Side-chain replacements in a minibinder against a Janthinobacterium secreted protein

The starting design is a 73-residue minibinder that rests two helices and two loops against its target, a secreted protein from Janthinobacterium. Every structure and binding outcome here is predicted, not measured.

Target: MKLAALLLSTACLSAQAQAQVQPPIVLDGQYSARTDEMSLQIIGERVCFVPDKAQWSRLPRPAATHAVWFCFSNDGEARRLLRVPARQADNCGWQARARIVIDTYQAYVEQGDGNDMARLASVVKVAQPNAIACE

Starting design: MKESPFAIAQFTPRWMKRFMKELAKKDPEKAREIAAEQEKAGLLTIDNDDDLSDDQREKLYRANLALFRAIDP

Folding the sequences together gives this model.
Amino acid sequence: MKLAALLLSTACLSAQAQAQVQPPIVLDGQYSARTDEMSLQIIGERVCFVPDKAQWSRLPRPAATHAVWFCFSNDGEARRLLRVPARQADNCGWQARARIVIDTYQAYVEQGDGNDMARLASVVKVAQPNAIACE
Amino acid sequence: MKESPFAIAQFTPRWMKRFMKELAKKDPEKAREIAAEQEKAGLLTIDNDDDLSDDQREKLYRANLALFRAIDP
């Protein structure tokens, strides 16, 4: 008479954490840190980034009908990591190409004047900055 | 001085419409004048800016700048 002992292998159901981890995203593009009056009204003193168009689909947002761009939510750290030069009275900001790693992307989907935001996690490389001429 | 087209993507049609509304409150005649120029340039019907040429993006930037300057000359 064969009696197999019933396995007490009740699988431990791992409680899946509901935290949705957003993996880091590597982007190539151009940052801008503008200080002209029009930019200050639109985006304040934020540093912003426009990824190369080929990489727009990497961002977790609905299919775009507009250009993809975002500003950094950690602006002070972003200025340091991107080595944004100090403000100078004879120009209206700085821009340069960079390869960056972001996380915590927040697409702006409400009505109004908001824009997408992301946290700058690290800078892989950044080109020499070019001054933005004042108009 | 010419800007990179991607560095000026934040100067959107939405902001152009907002600046136009503000100008119309302060100087309606100037607002109508600028709107006529924007109509000739094909800018008044742009709601989707994901496939604009570099020339169109620069025109959009310049339209925003012209409106902003007219609001506070």

Binder residues F11, F19, Y61, N64, L65 and F68 gather around M38 on a target helix. The binder's first helix also meets target I42 and D113, and its third helix reaches target E135. Its N-terminal loop lies against target V50 and W69, while its loop from N48 to N-adjacent D49, D50 and D51 runs past target K53, T65 and H66.

Each step alters the binder and is judged against the best design so far. Replacements carry forward only where stated.

1. What does N64L do in the third helix? It is predicted to diminish binding sharply. Binder N64 lies against target M38, but with leucine the binder cannot be placed reliably. Leucine usually suits a methionine neighbor, so that contact alone does not explain the loss.

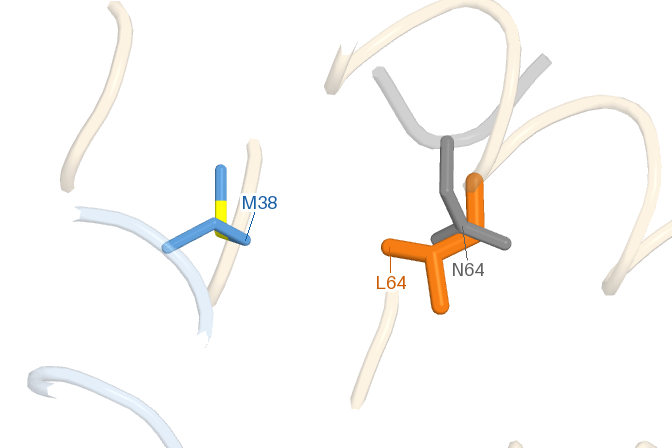
N64L beside target M38, with the old side chain gray, the new one orange and the target residue blue. In every panel, a dashed line is a polar contact in that particular model; the text follows the consensus of the predictions, so the two can differ.

2. How does R69Y fare further along that helix? Predicted binding is greatly diminished. Binder R69 hydrogen-bonds to the backbone of target E135, and the variant has no dependable bound position. A rigid, neutral ring probably cannot stand in for arginine's long, positive side chain.

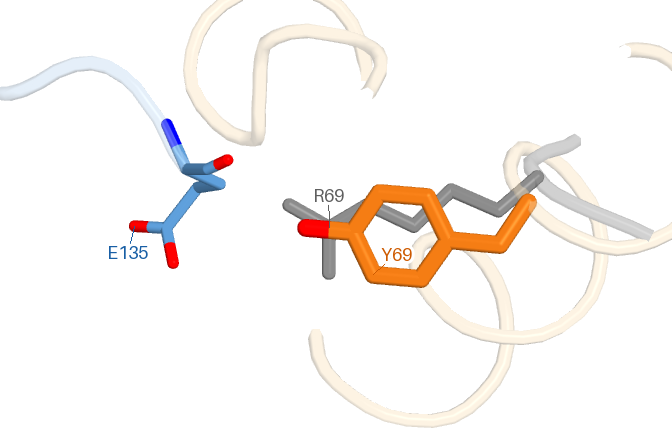
R69Y near target E135, with the variant laid onto the earlier pose.

3. What happens when T12L comes with R18K? Together they are predicted to diminish binding severely. Binder T12 only grazes target W69, whereas binder R18 forms a salt bridge with target D113. After the replacements, the docking is uncertain. Lysine's shorter reach may matter, but the two effects cannot be separated.

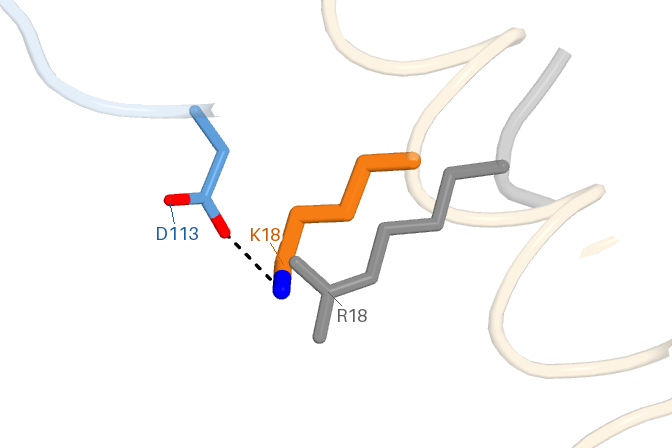
R18K beside target D113.

4. And if D50A trims a loop side chain? This is predicted to boost binding, and A50 is kept. The backbone hydrogen bond to target K53 and contact with target H66 survive, while contacts with target W56 and T65 go. Alanine may spare the cost of stripping water from a partly buried charge.

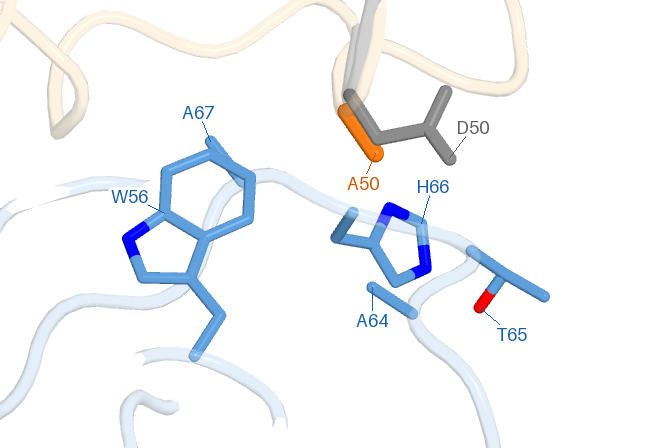
D50A among target W56, T65, H66 and A67.

5. What comes of exchanging aromatic rings through F11I and F19L? The pair is predicted to diminish binding. Both phenylalanines lie against target M38 and I42, and F11 also meets target R34. Binder I11 merely brushes the M38 and I42 patch, and L19 makes no lasting contact, suggesting that smaller side chains fall short.

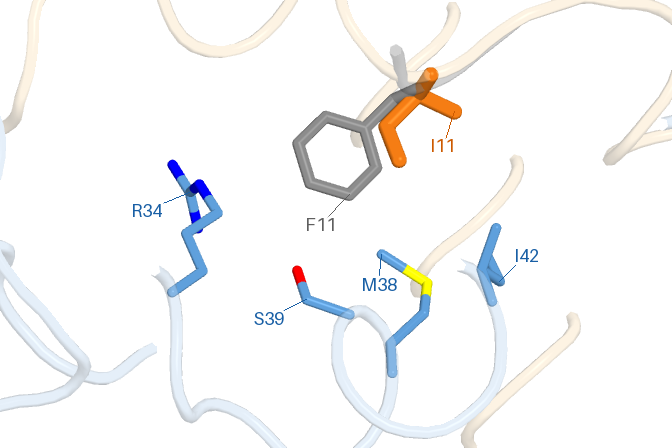
F11I with target R34, M38, S39 and I42.

6. How does the binder's loop take D49T? Modelled binding is diminished. Like aspartate, threonine touches target H66 and hydrogen-bonds to the backbone of target A67, and it adds a backbone bond with target T65. These contacts do not account for the decline.

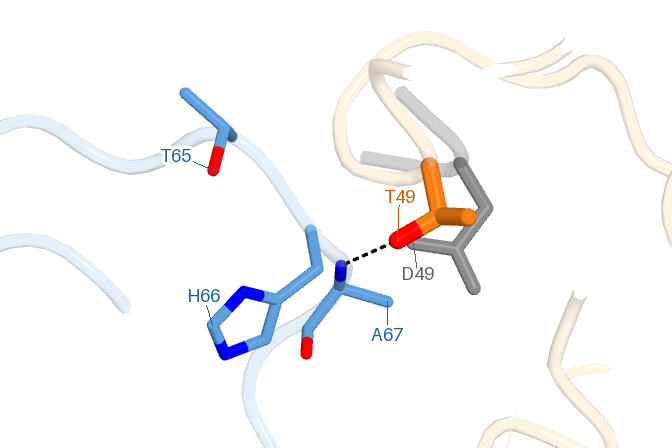
D49T beside target T65, H66 and A67.

7. What about D49H at the same position? It is predicted to diminish binding steeply. Aspartate's contacts with target H66 and A67 give way to a complex with no trustworthy arrangement. Taken with threonine, this suggests that aspartate's charge or shape suits the loop.

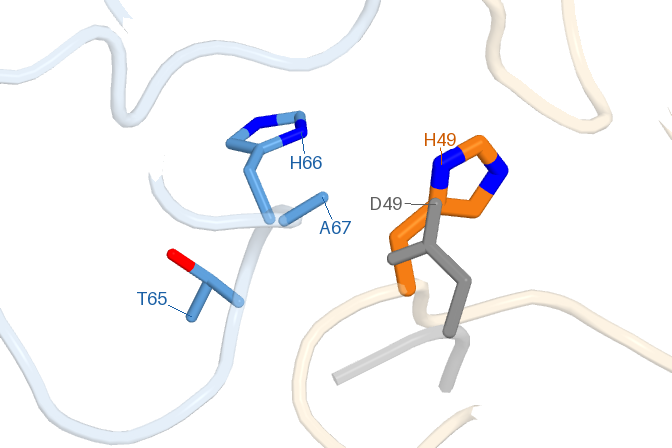
D49H beside target T65, H66 and A67.

8. What follows when N64F introduces a ring? Expected binding is strongly diminished. Where asparagine met target M38, phenylalanine leaves the binder's placement unresolved. Since leucine behaves similarly, this position may need a compact polar side chain.

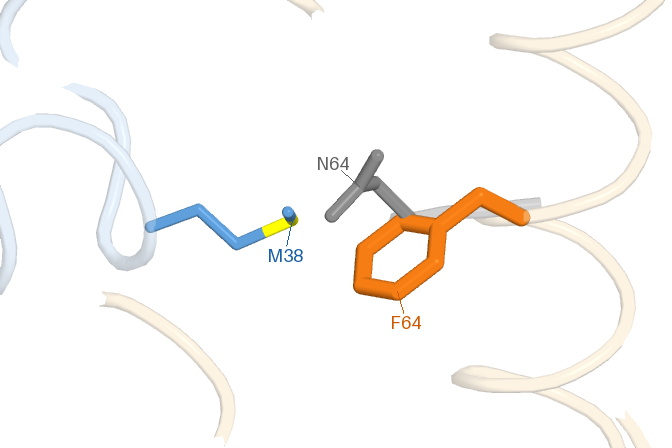
N64F next to target M38.

9. How do W15V and D51N act together? They are predicted to boost binding, and both carry forward. Valine retains tryptophan's contacts with target I42 and D113, binder N51 trades a salt bridge with target K53 for a hydrogen bond, and binder Q10 now reaches target I43. Less bulk may let the binder settle closer, though this step cannot assign the credit.

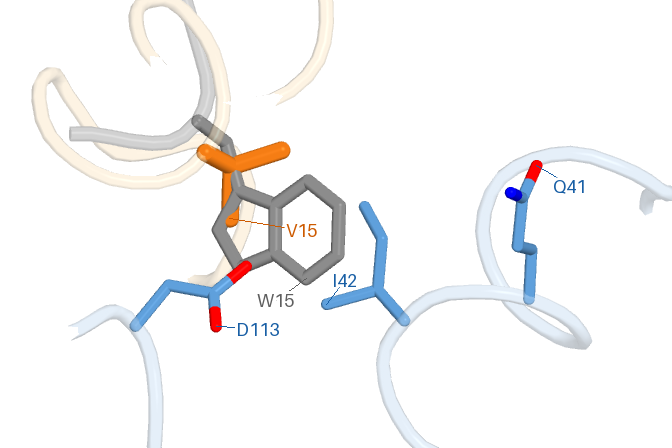
W15V with target Q41, I42 and D113.

10. Where does F68L lead? It is predicted to diminish binding by a wide margin. Leucine still meets target E37, M38 and Q41, but binder F6, F11 and F19 lose target V50, R34 and M38, respectively. The ring may seat the whole interface, and gains such as a salt bridge from binder R69 to target E37 apparently do not compensate.

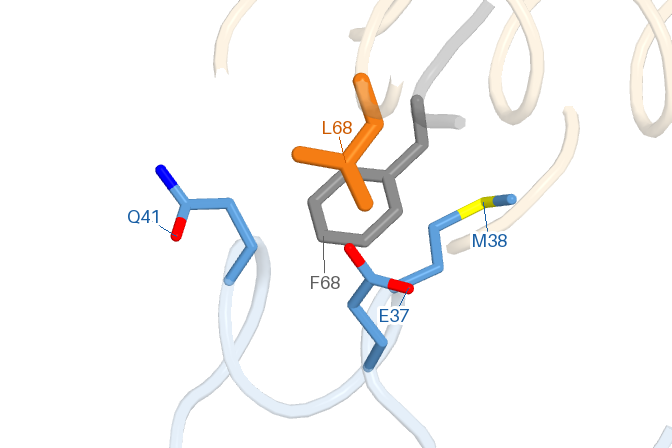
F68L against target E37, M38 and Q41.

11. Does E3Q matter, so near the binder's N-terminus? It boosts predicted binding and joins the best design so far. Glutamate had no stable contact, whereas glutamine hydrogen-bonds to target R34, E135 and the backbone of A133. A neutral amide can donate hydrogen bonds and probably avoids repulsion from target E135.

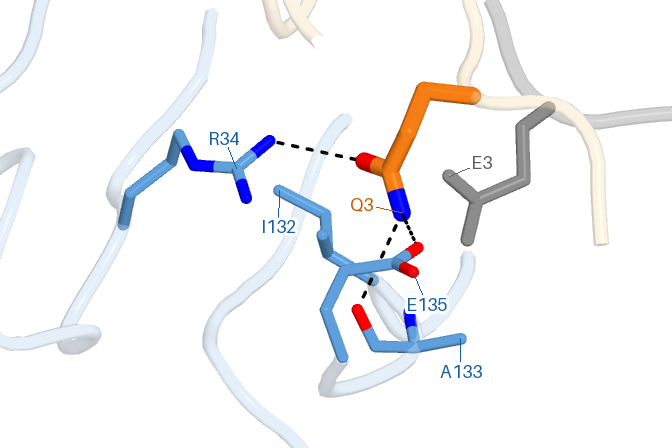
E3Q with target R34, A133 and E135, the old binder laid onto the new pose.

12. What if V15W brings tryptophan back? Binding is predicted to diminish greatly. Contacts with target I42 and D113 persist, but binder Q3, S4 and F6 lose their links to target E135, Q95 and Q30, respectively. Bulk here seems to displace the N-terminal loop, which supports a role for valine in step 9.

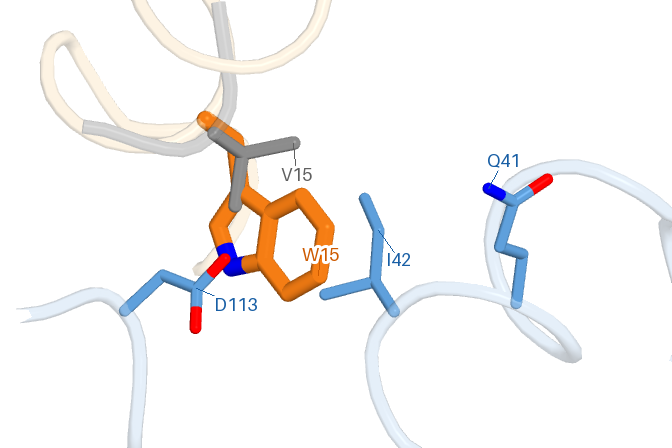
V15W with target Q41, I42 and D113.

13. How does A50W compare with alanine? The replacement is predicted to diminish binding. Tryptophan reaches target V68 but gives up target H66 and the backbone bond to target K53. Since alanine also outperforms aspartate, a small neutral residue seems to fit best.

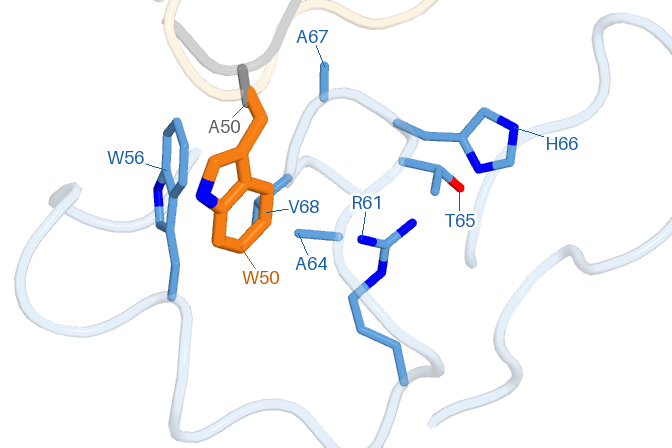
A50W among target W56, T65, H66 and V68.

14. What do R14Y and F19N do in the first helix? They diminish computed binding heavily. Binder R14 hydrogen-bonds to target H66 and the backbone of G112, while binder F19 covers target M38 and I42. The variant finds no convincing fit, and either replacement could be responsible.

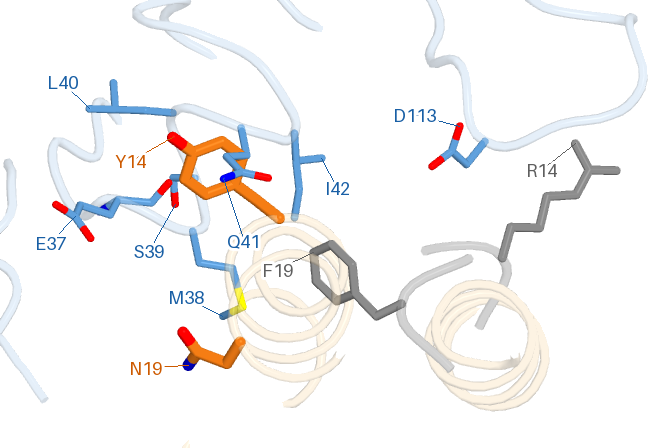
R14Y and F19N near target M38, I42 and D113, with the variant laid onto the earlier pose.

15. What is the effect of R18L? It is predicted to diminish binding drastically. Leucine still touches target D113 but cannot form arginine's salt bridge, and binder Q10 and R14 slip off target I43 and D113, respectively. The charge pair probably anchors this helix.

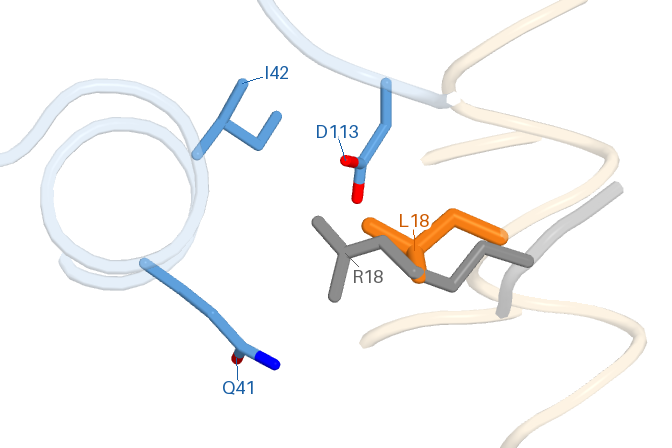
R18L with target Q41, I42 and D113.

16. And R62H, at another salt bridge? Predicted binding is about unchanged. Arginine pairs with target E135, which histidine only skims, so this bridge appears dispensable. The design retains R62.

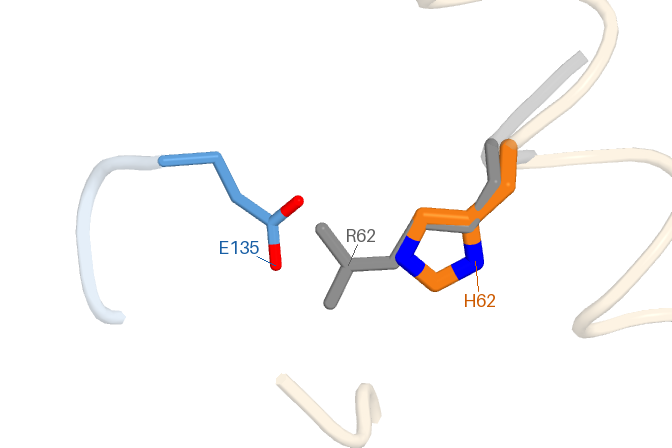
R62H beside target E135.

17. What does lengthening a polar side chain with S4Q bring? It leaves expected binding much the same. Serine's hydrogen bond to target Q95 becomes a glancing contact, suggesting that the bond contributes little. Binder S4 stays.

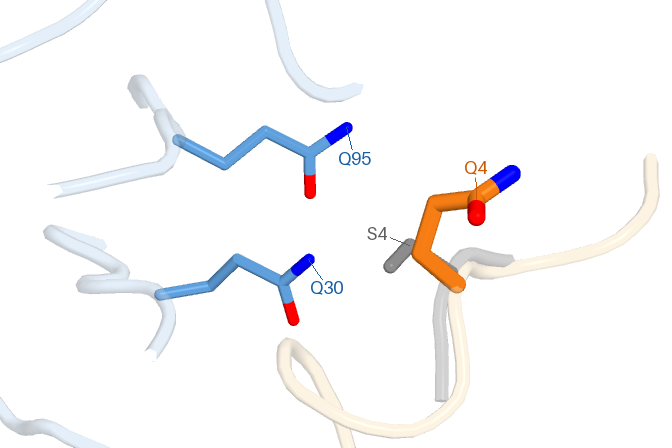
S4Q near target Q30 and Q95.

18. How does the charge reversal D47K play out? It is predicted to diminish binding sharply. Binder D47 scarcely meets target T65 and H66, yet with lysine no reliable complex emerges. Such faint contacts cannot explain this; aspartate may help shape the binder's own loop.

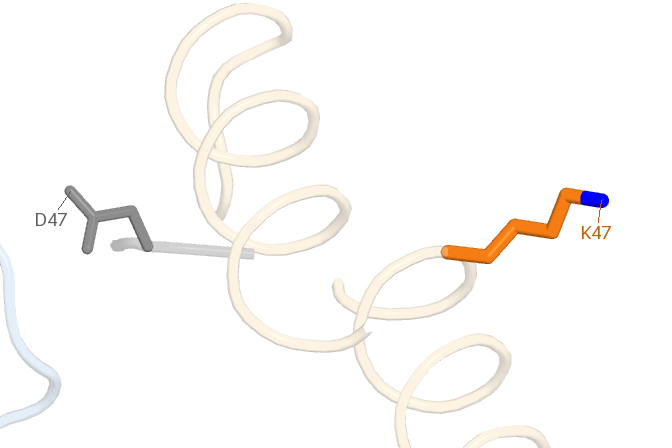
D47K, with the variant laid onto the earlier pose and no target residue close enough to draw.

19. What results from pairing F6M with Q10L? Modelled binding is greatly diminished. Methionine keeps target V50 and exchanges Q30 for S32, C48 and W69, while leucine adds target S39 and I42 to I43 and W69. However, binder Q3, A7 and F11 all lose target R34. The pair may gain hydrophobic contact by pulling the loop off that anchor.

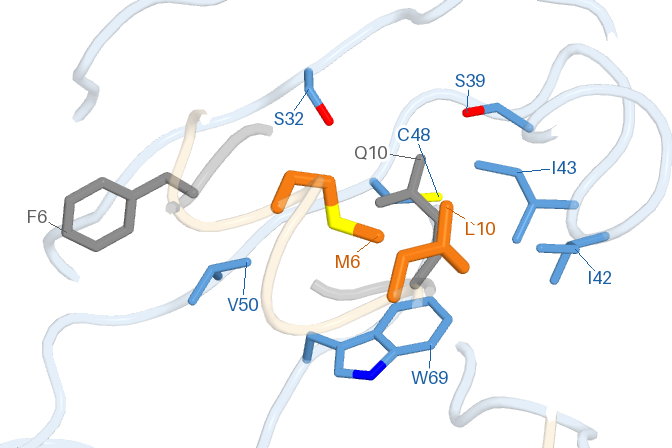
F6M and Q10L among target S32, I42, I43, V50 and W69.

The best design overall carries E3Q, W15V, D50A and D51N, which together are predicted to boost binding greatly over the start.

Final design: MKQSPFAIAQFTPRVMKRFMKELAKKDPEKAREIAAEQEKAGLLTIDNDANLSDDQREKLYRANLALFRAIDP

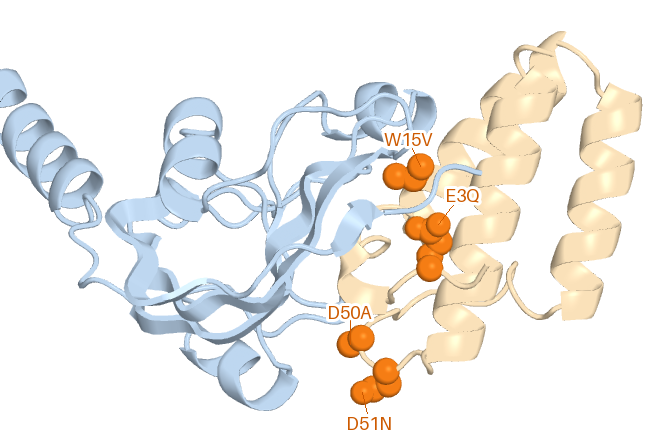
The whole final complex, with the target pale blue, the binder pale orange and side chains that differ from the start as orange spheres.

The predictions favor aromatic cover over the target's M38 and I42 patch, supplied by binder F68 and by F11 and F19, which are tested only in combinations. They also favor binder R18 opposite target D113 and binder R69 at the backbone of target E135. A neutral amide suits binder position 3, with the N-terminal loop held against target R34. Small side chains do best at binder positions 15 and 50, while positions 4 and 62 tolerate the replacements tried.

The predictions argue against leucine or phenylalanine at binder N64, against replacing binder D47 or D49, and against changing F6 with Q10 or R14 with F19. Added contact is a poor bargain when it appears to unseat the rest of the interface.